Minibinder edits against an HNH domain-containing protein

The starting design was a 94-residue minibinder against an HNH domain-containing protein from unclassified Chloroflexota, or possibly one domain of it. All structures and binding effects described here were computed, not measured.

Starting design: MSKKEKVLELLNELRSMLIQAAKESDEEEAYQAYRSIEIVDSGMSFIESNKDSNLTPEMFNVIAEMVKFSVASSNYDIDLDKFYEIIKKIKEIQ

Target: MLQWRVLEYLDAHPCVDCGMDDSVVLDFDHRGEKTAAVSTLVRQARTWSEVTAEIKKCEVRCANCHARRTAKEIRAYRVRLATMCA

Predicted structure:
């Protein structure tokens, strides 16, 4: 029930970076403070209201763009830290 | 306890939580948890490589935010209330 609703949401929301629209490769990428992974809320059989509240904290990104954003952000943190050692 | 000892103890506690998360996860989620462990380890290595007197609250904040970001961007299950409590403690070290 919740699983197909989430898939319907992903079908309607292509990757914000590249426009990939195949829902099989789309992820929820949190922009704000996370209460739980969306997959966890679905697995726990939470209400659709609770699931959508968490989805609203996310942008949809394909797996490749999601991985790129994560690596870029981690690299930025590492660079920031390295400059503090001077 | 020195600042260095305090922050390493808290990072090690986060590391232990992530190891447990990896054990409770499928292969993909476990892989993500191990990537987060690597990030915690890099923060610990940074702390280890500095004299206590050279460590600043800003450095602790950057490490804490980096670890927090890694967990937020991953799909494994972890006790987020406890995780955020520990992150807050790291940020409060003077």

Binder helix 3 lay along a helical stretch of the target. Binder F69 sat among target R69, T70, E73, I74 and Y77, with binder E65 and M66 also against Y77. Binder E58, M59, V62 and I63 together covered target R80, L81 and M84. From helix 2, binder I39 met target I74, and binder F46 met target L81 and C85.

A more polar patch centered on a target loop. Binder V71, A72, S74 and Y84 made backbone-mediated hydrogen bonds with target K34, while binder L80 rested on target K34 and T35, and Y84 on target E33. Binder S73 hydrogen-bonded to target H66, and binder D77 engaged target T40 and R43. Each design was compared with the best so far, called the reference.

1. Q32E+A72D vs. the starting design: stronger predicted binding. Binder position 32 had no lasting target contact before or after. Binder A72 had made a backbone hydrogen bond to target K34, whereas D72 lay against target G32. Binder E29 gained a salt bridge to target R43, and binder K68 reached target E33. These additions may explain the gain, though neither edit could be credited alone. This design became the reference.

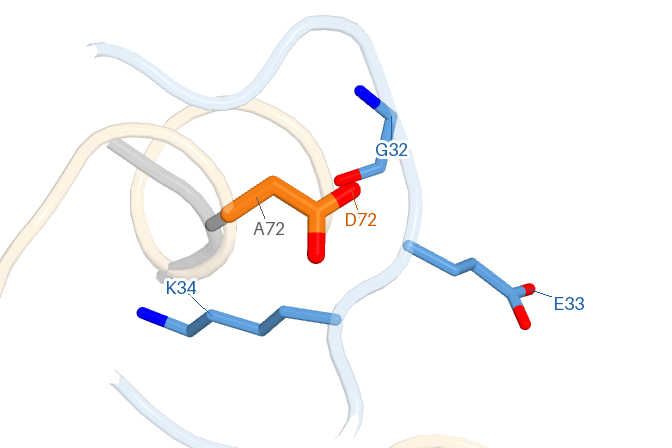
A72D beside target G32, E33 and K34, with the old side chain gray, the new one orange and target residues blue. Here and below, any dashes link polar atoms that lie close in one sampled model; the text goes by what most predictions agree on, which may be fewer bonds.

2. According to the model, E38F+V62L likely diminished binding. Binder position 38 only grazed target R78 as either residue, and L62 kept valine's contacts with target R80, L81 and M84. Binder R35 gained contact with target T70. The contacts did not explain the decline, although removing a negative charge near an arginine may have mattered. Both edits were dropped.

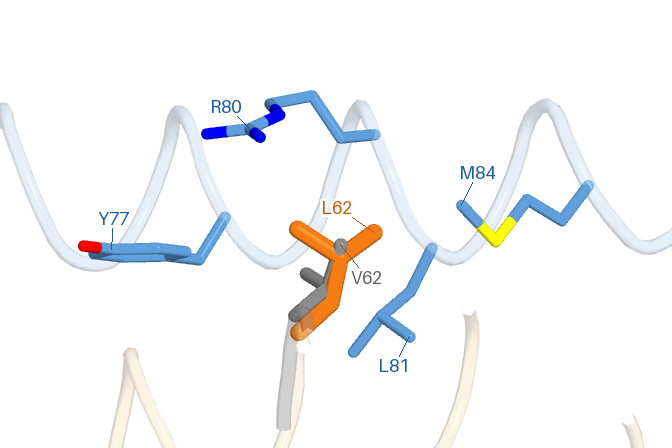
V62L with target Y77, R80, L81 and M84.

3. With F69L+Y76E, the modeled association seemed to deteriorate. Binder L69 retained target E73, I74 and Y77 but no longer reached R69 or T70. Binder E76 lost tyrosine's faint contact with target K34 and A37, and binder D77 stopped packing against target T40. Leucine probably covered the helix less fully than the ring, but the effects of the two edits were not separated. The reference stood.

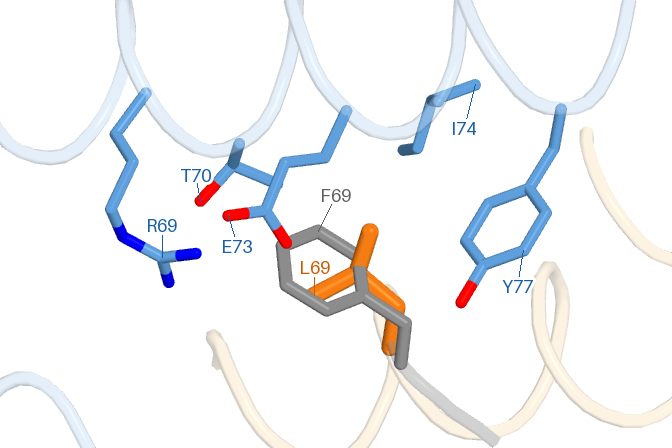
F69L with target R69, T70, E73, I74 and Y77.

4. M59E+F69E was predicted to be unfavorable for binding. Binder E59 still lay against target M84, but E69 held none of phenylalanine's contacts. Binder V62 lost target L81, and target Y77 exchanged binder E65 for I39. Replacing a broad nonpolar ring with a carboxylate plausibly disturbed the fit along the helix. Neither edit was kept.

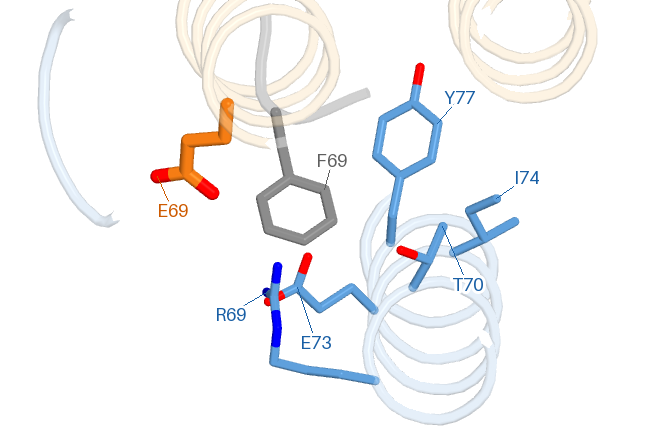
F69E with target R69, T70, E73, I74 and Y77.

5. F69N+N75I against this target: strongly unfavorable in the prediction. The short, polar N69 of the binder had no stable contact where the ring had been. Binder N75 had lightly brushed target F28, K34, A37, S39, T40 and H66, while I75 settled against target D27. The salt bridge from binder E29 to target R43 also disappeared. Both patches were altered, which may account for the size of the loss, and the design was discarded.

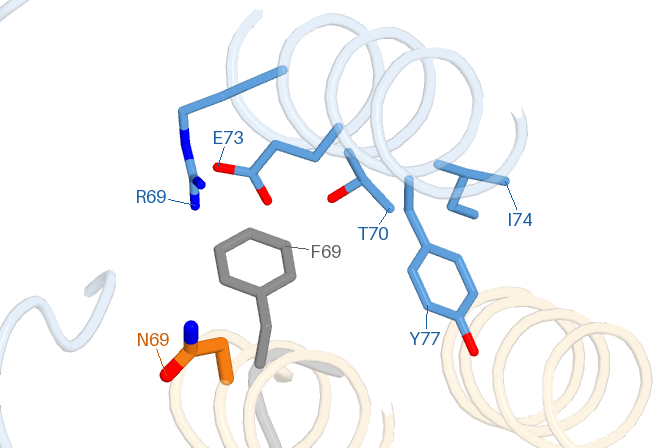
F69N with target R69, T70, E73, I74 and Y77.

6. When V62W+F69M was modeled, the complex was greatly destabilized. Binder W62 added target Y77 to valine's partners R80, L81 and M84, but binder M69 found no steady partner. Hydrophobicity alone seemed insufficient at position 69, although the bulky tryptophan could also have shifted the helices. The reference was unchanged.

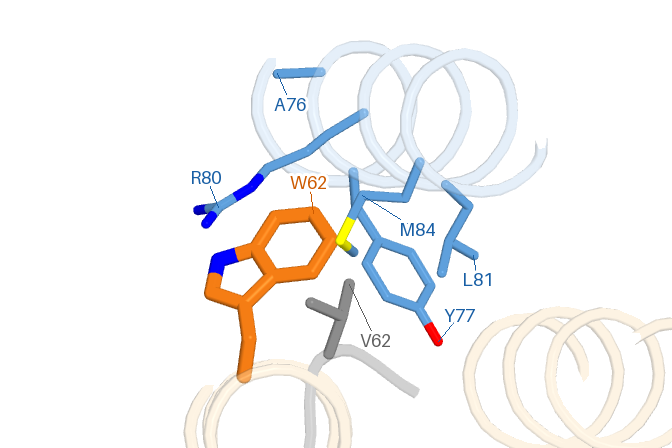
V62W with target A76, Y77, R80, L81 and M84.

7. N75V vs. the reference: weaker computed binding. Of asparagine's glancing contacts, binder V75 retained only target A37 and S39. Binder E29 lost its salt bridge to target R43, and binder D72 left target G32. A branched, nonpolar side chain probably suited this loop and its largely polar surroundings less well. The edit was dropped.

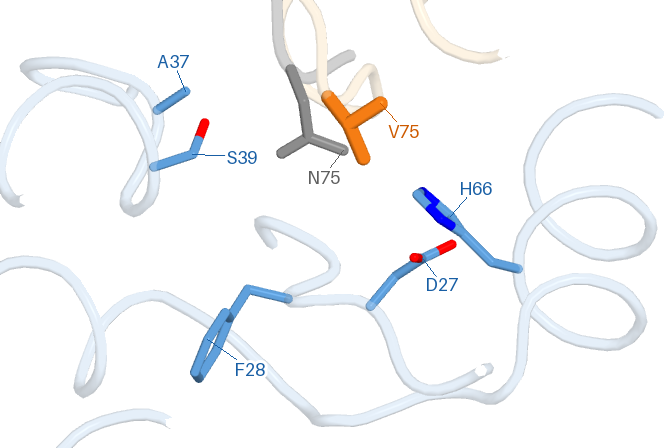
N75V with target D27, F28, A37, S39 and H66.

8. From the model, N75K likely had little effect on binding. Binder K75 exchanged asparagine's light contacts for a salt bridge with target D27. The charges were complementary, but the cost of desolvating them and ordering a flexible lysine may have canceled the benefit. The reference kept N75.

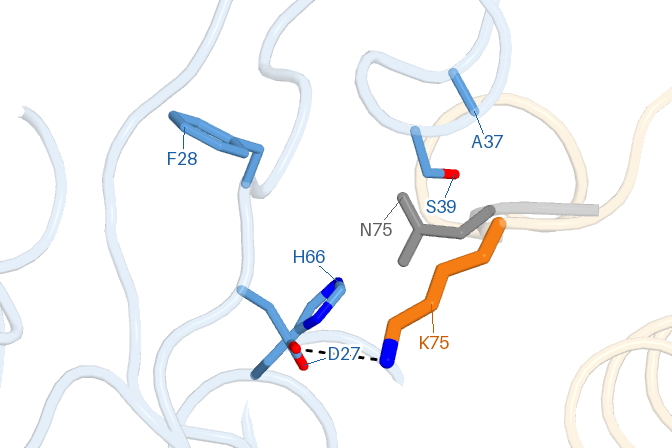
N75K with target D27, F28, A37, S39 and H66.

9. With I39D, the predicted association seemed to hold. Binder D39 lay against target I74, as isoleucine had. Binder K68, D72 and Y84 lost packing at target G32 and E33, and binder E32 approached the like-charged target D27, with no evident net cost. Position 39 apparently did not require a hydrophobic side chain, but the edit was not carried forward.

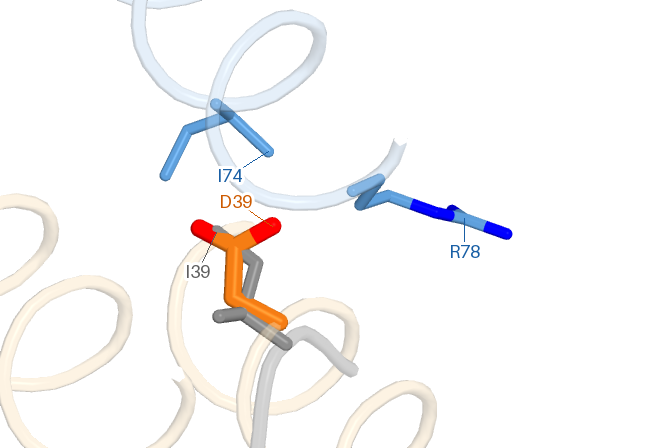
I39D with target I74 and R78.

10. M66F was unfavorable for modeled binding. Binder F66 touched target E73 as well as methionine's partner, Y77. However, binder F69 lost target I74, binder V62 lost target L81, and target Y77 traded binder E65 for I39 and S42. The rigid ring seemed to gain its place at its neighbors' expense, so M66 stayed.

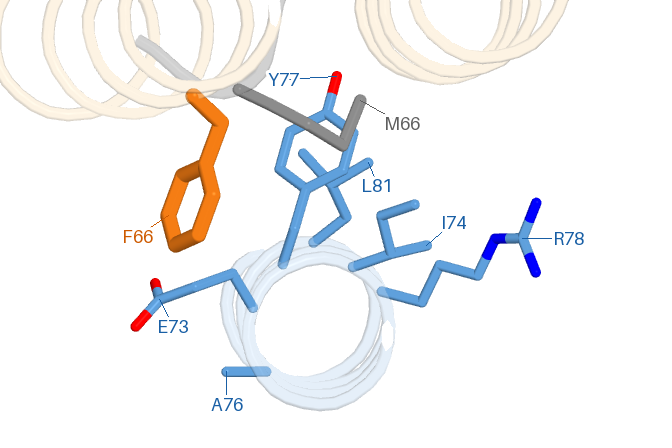
M66F with target E73, I74, A76, Y77, R78 and L81.

11. E38V+F69L against the target: computed as unfavorable. Binder V38 gave up a marginal contact with target R78, and binder L69 again fell short of target R69 and T70. Binder S73 came against target T70 but lost its backbone hydrogen bond to target H66. The resemblance to design 3 pointed toward the leucine without isolating it. Both edits were set aside.

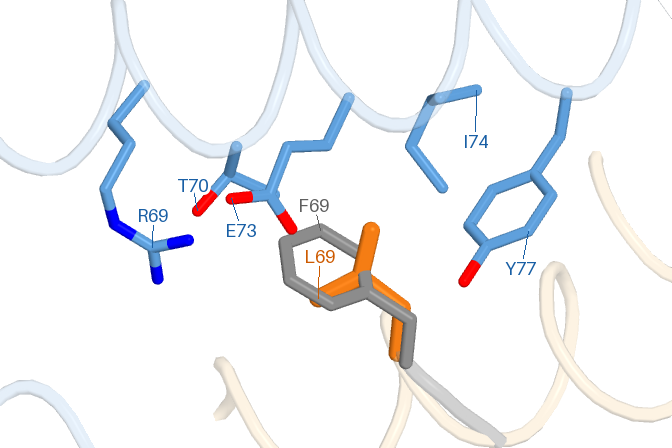
F69L with target R69, T70, E73, I74 and Y77.

12. When E65L+F69L was modeled, the complex was destabilized. Binder L65 preserved the contact with target Y77, while L69 once more held only target E73, I74 and Y77. Binder K68 and Y84 no longer lay against target E33. F69L had now fared worse with three different companions, making its smaller footprint the simplest shared explanation. The reference remained.

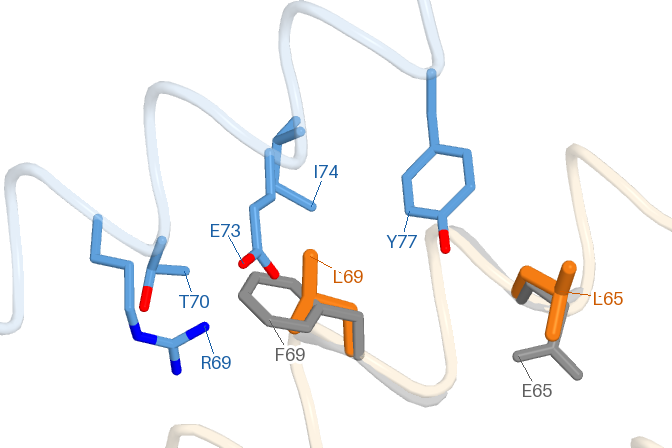
E65L+F69L with target R69, T70, E73, I74 and Y77.

13. M66Q+S73G vs. the reference: weaker in the prediction. Binder Q66 still met target Y77, and G73 kept the backbone hydrogen bond to target H66. Despite some new helix 2 contacts, binder E29, V62 and E65 lost target R43, L81 and Y77, respectively. Glutamine's polarity or glycine's tendency to loosen a helix could have been responsible. Neither edit was retained.

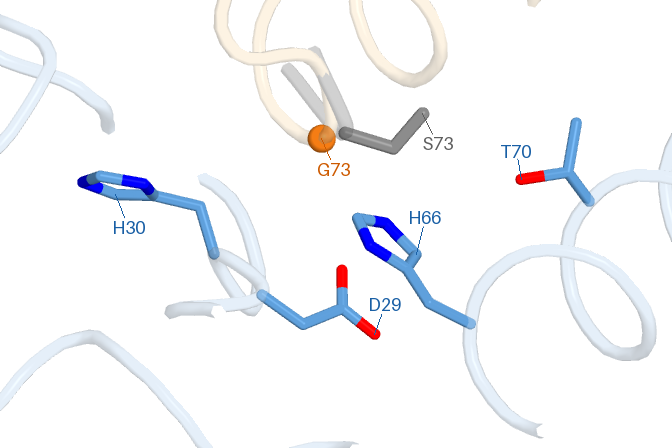
S73G with target D29, H30, H66 and T70.

14. The model indicated that F69E alone likely diminished binding. Binder E69 formed salt bridges with target R31 and R69, but gave up the ring's packing and sat close to the negatively charged target E73. Binder V62 and E65 again lost target L81 and Y77. The new ion pairs apparently could not replace the aromatic surface, and F69 stayed.

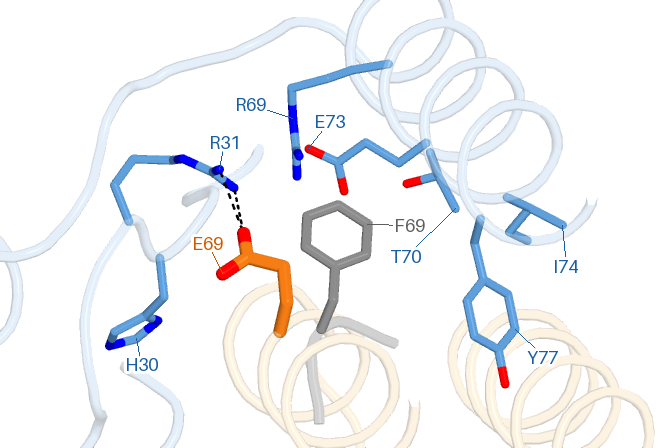
F69E with target H30, R31, R69, T70, E73, I74 and Y77.

15. With L80M, the computed association seemed to improve. Binder M80 rested on target K34 and T35, just as leucine had, and binder D72 gained a backbone hydrogen bond to K34. The unbranched, flexible methionine may have let the binder settle more closely against this target loop. The design, now carrying Q32E+A72D+L80M, became the reference.

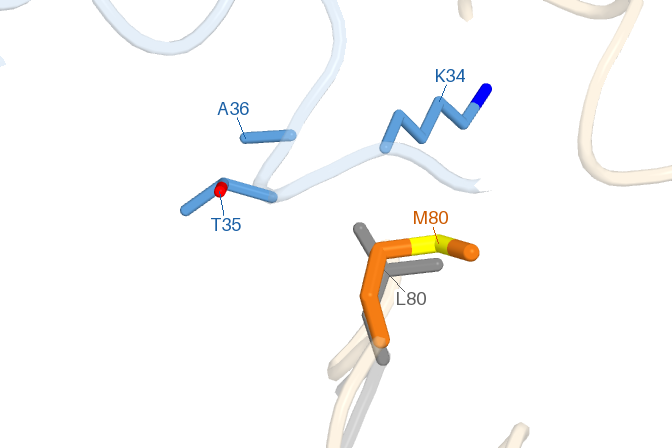
L80M with target K34, T35 and A36.

16. K68E was predicted to be unfavorable for binding relative to the new reference. Binder K68 had both lain against target E33 and formed a salt bridge with it, whereas E68 made no persistent contact. Binder D72 and Y84 also lost their packing against target G32 and E33. Charge reversal probably pushed this loop away. The edit was rejected.

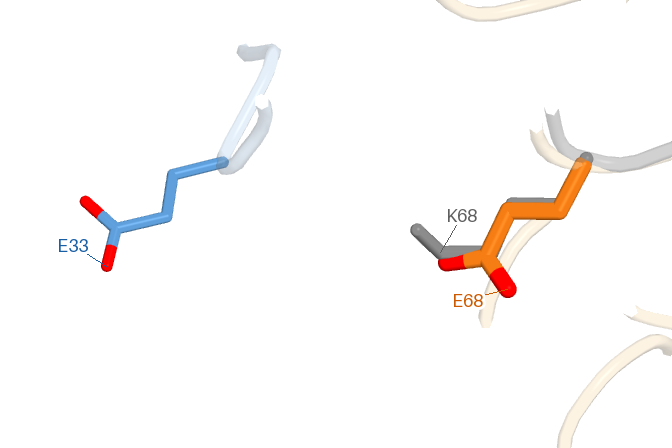
K68E with target E33.

17. F69Q against the target: strongly unfavorable in the model. Binder Q69 merely skimmed target E73, leaving the rest of the ring's site uncovered. New contacts from binder V62 to target Y77 and from binder M66 to target I74 evidently did not compensate for the lost packing. The reference was kept.

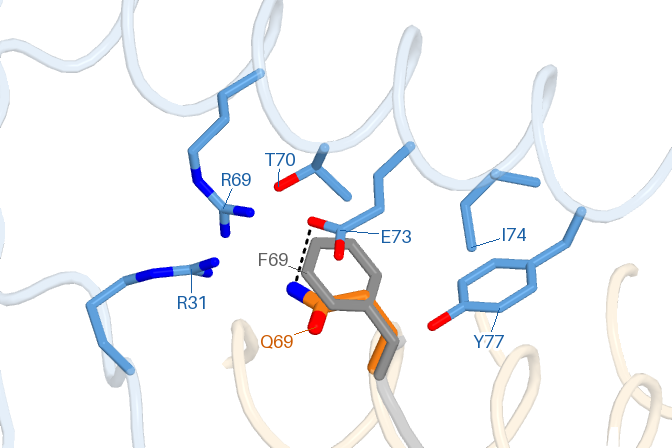
F69Q with target R31, R69, T70, E73, I74 and Y77.

18. When F69E was modeled on the reference containing M80, the complex was destabilized. Binder E69 again lost the ring's contacts and lay near the like-charged target E73, this time without the salt bridges of design 14. Lost packing was the likely cause, though the contacts did not explain why glutamine had cost more. The edit was dropped.

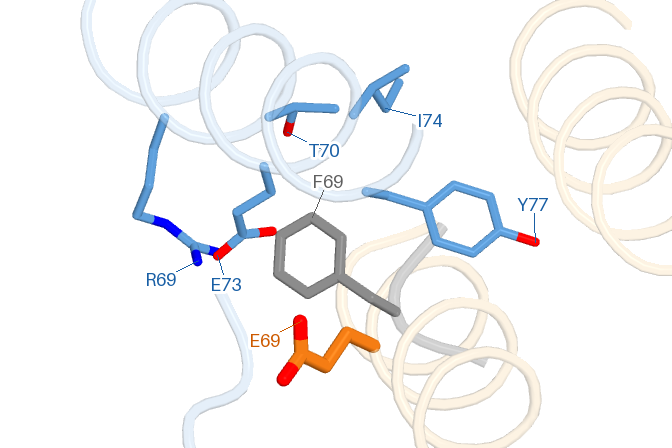
F69E with target R69, T70, E73, I74 and Y77.

The best overall was design 15, carrying Q32E+A72D+L80M. It was predicted to bind far better than the starting design, and its interface was modeled with confidence.

Final design: MSKKEKVLELLNELRSMLIQAAKESDEEEAYEAYRSIEIVDSGMSFIESNKDSNLTPEMFNVIAEMVKFSVDSSNYDIDMDKFYEIIKKIKEIQ

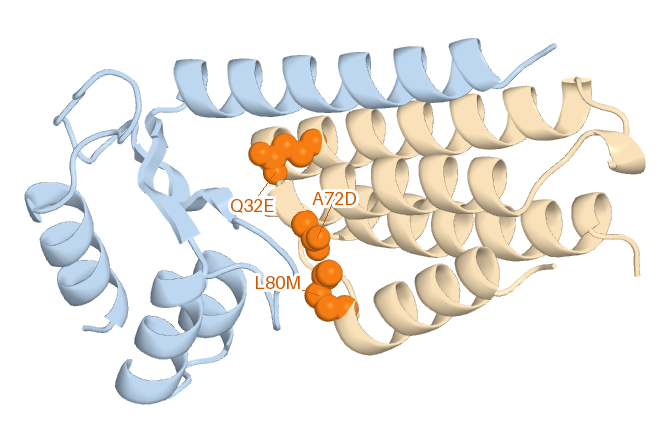
The whole final complex, with the target pale blue, the binder pale orange and side chains that differ from the start as orange spheres.

The predictions favored a binder that covered both the target helix from R69 to M84 and the target loop from G32 to T35. On the helix, the clearest preference was for phenylalanine at binder position 69, since every design with an aliphatic, polar or acidic replacement fared worse, even when salt bridges formed. Beside it, the moderately sized hydrophobic binder residues V62 and M66 were favored. Designs with more bulk at either position lost ground, though position 62 was never edited alone. Binder F46 and I63 completed this surface but went untested.

At the loop, the predictions favored a flexible methionine at binder position 80, a positive charge at 68 facing target E33, and backbone hydrogen bonds around target K34. Binder E32 and D72 were supported only as a pair. Binder position 75 accepted polar asparagine or lysine, and 39 tolerated aspartate. The changes to avoid were removing the ring at 69, adding one at 66, reversing the charge at 68 and placing a branched hydrophobic residue at 75.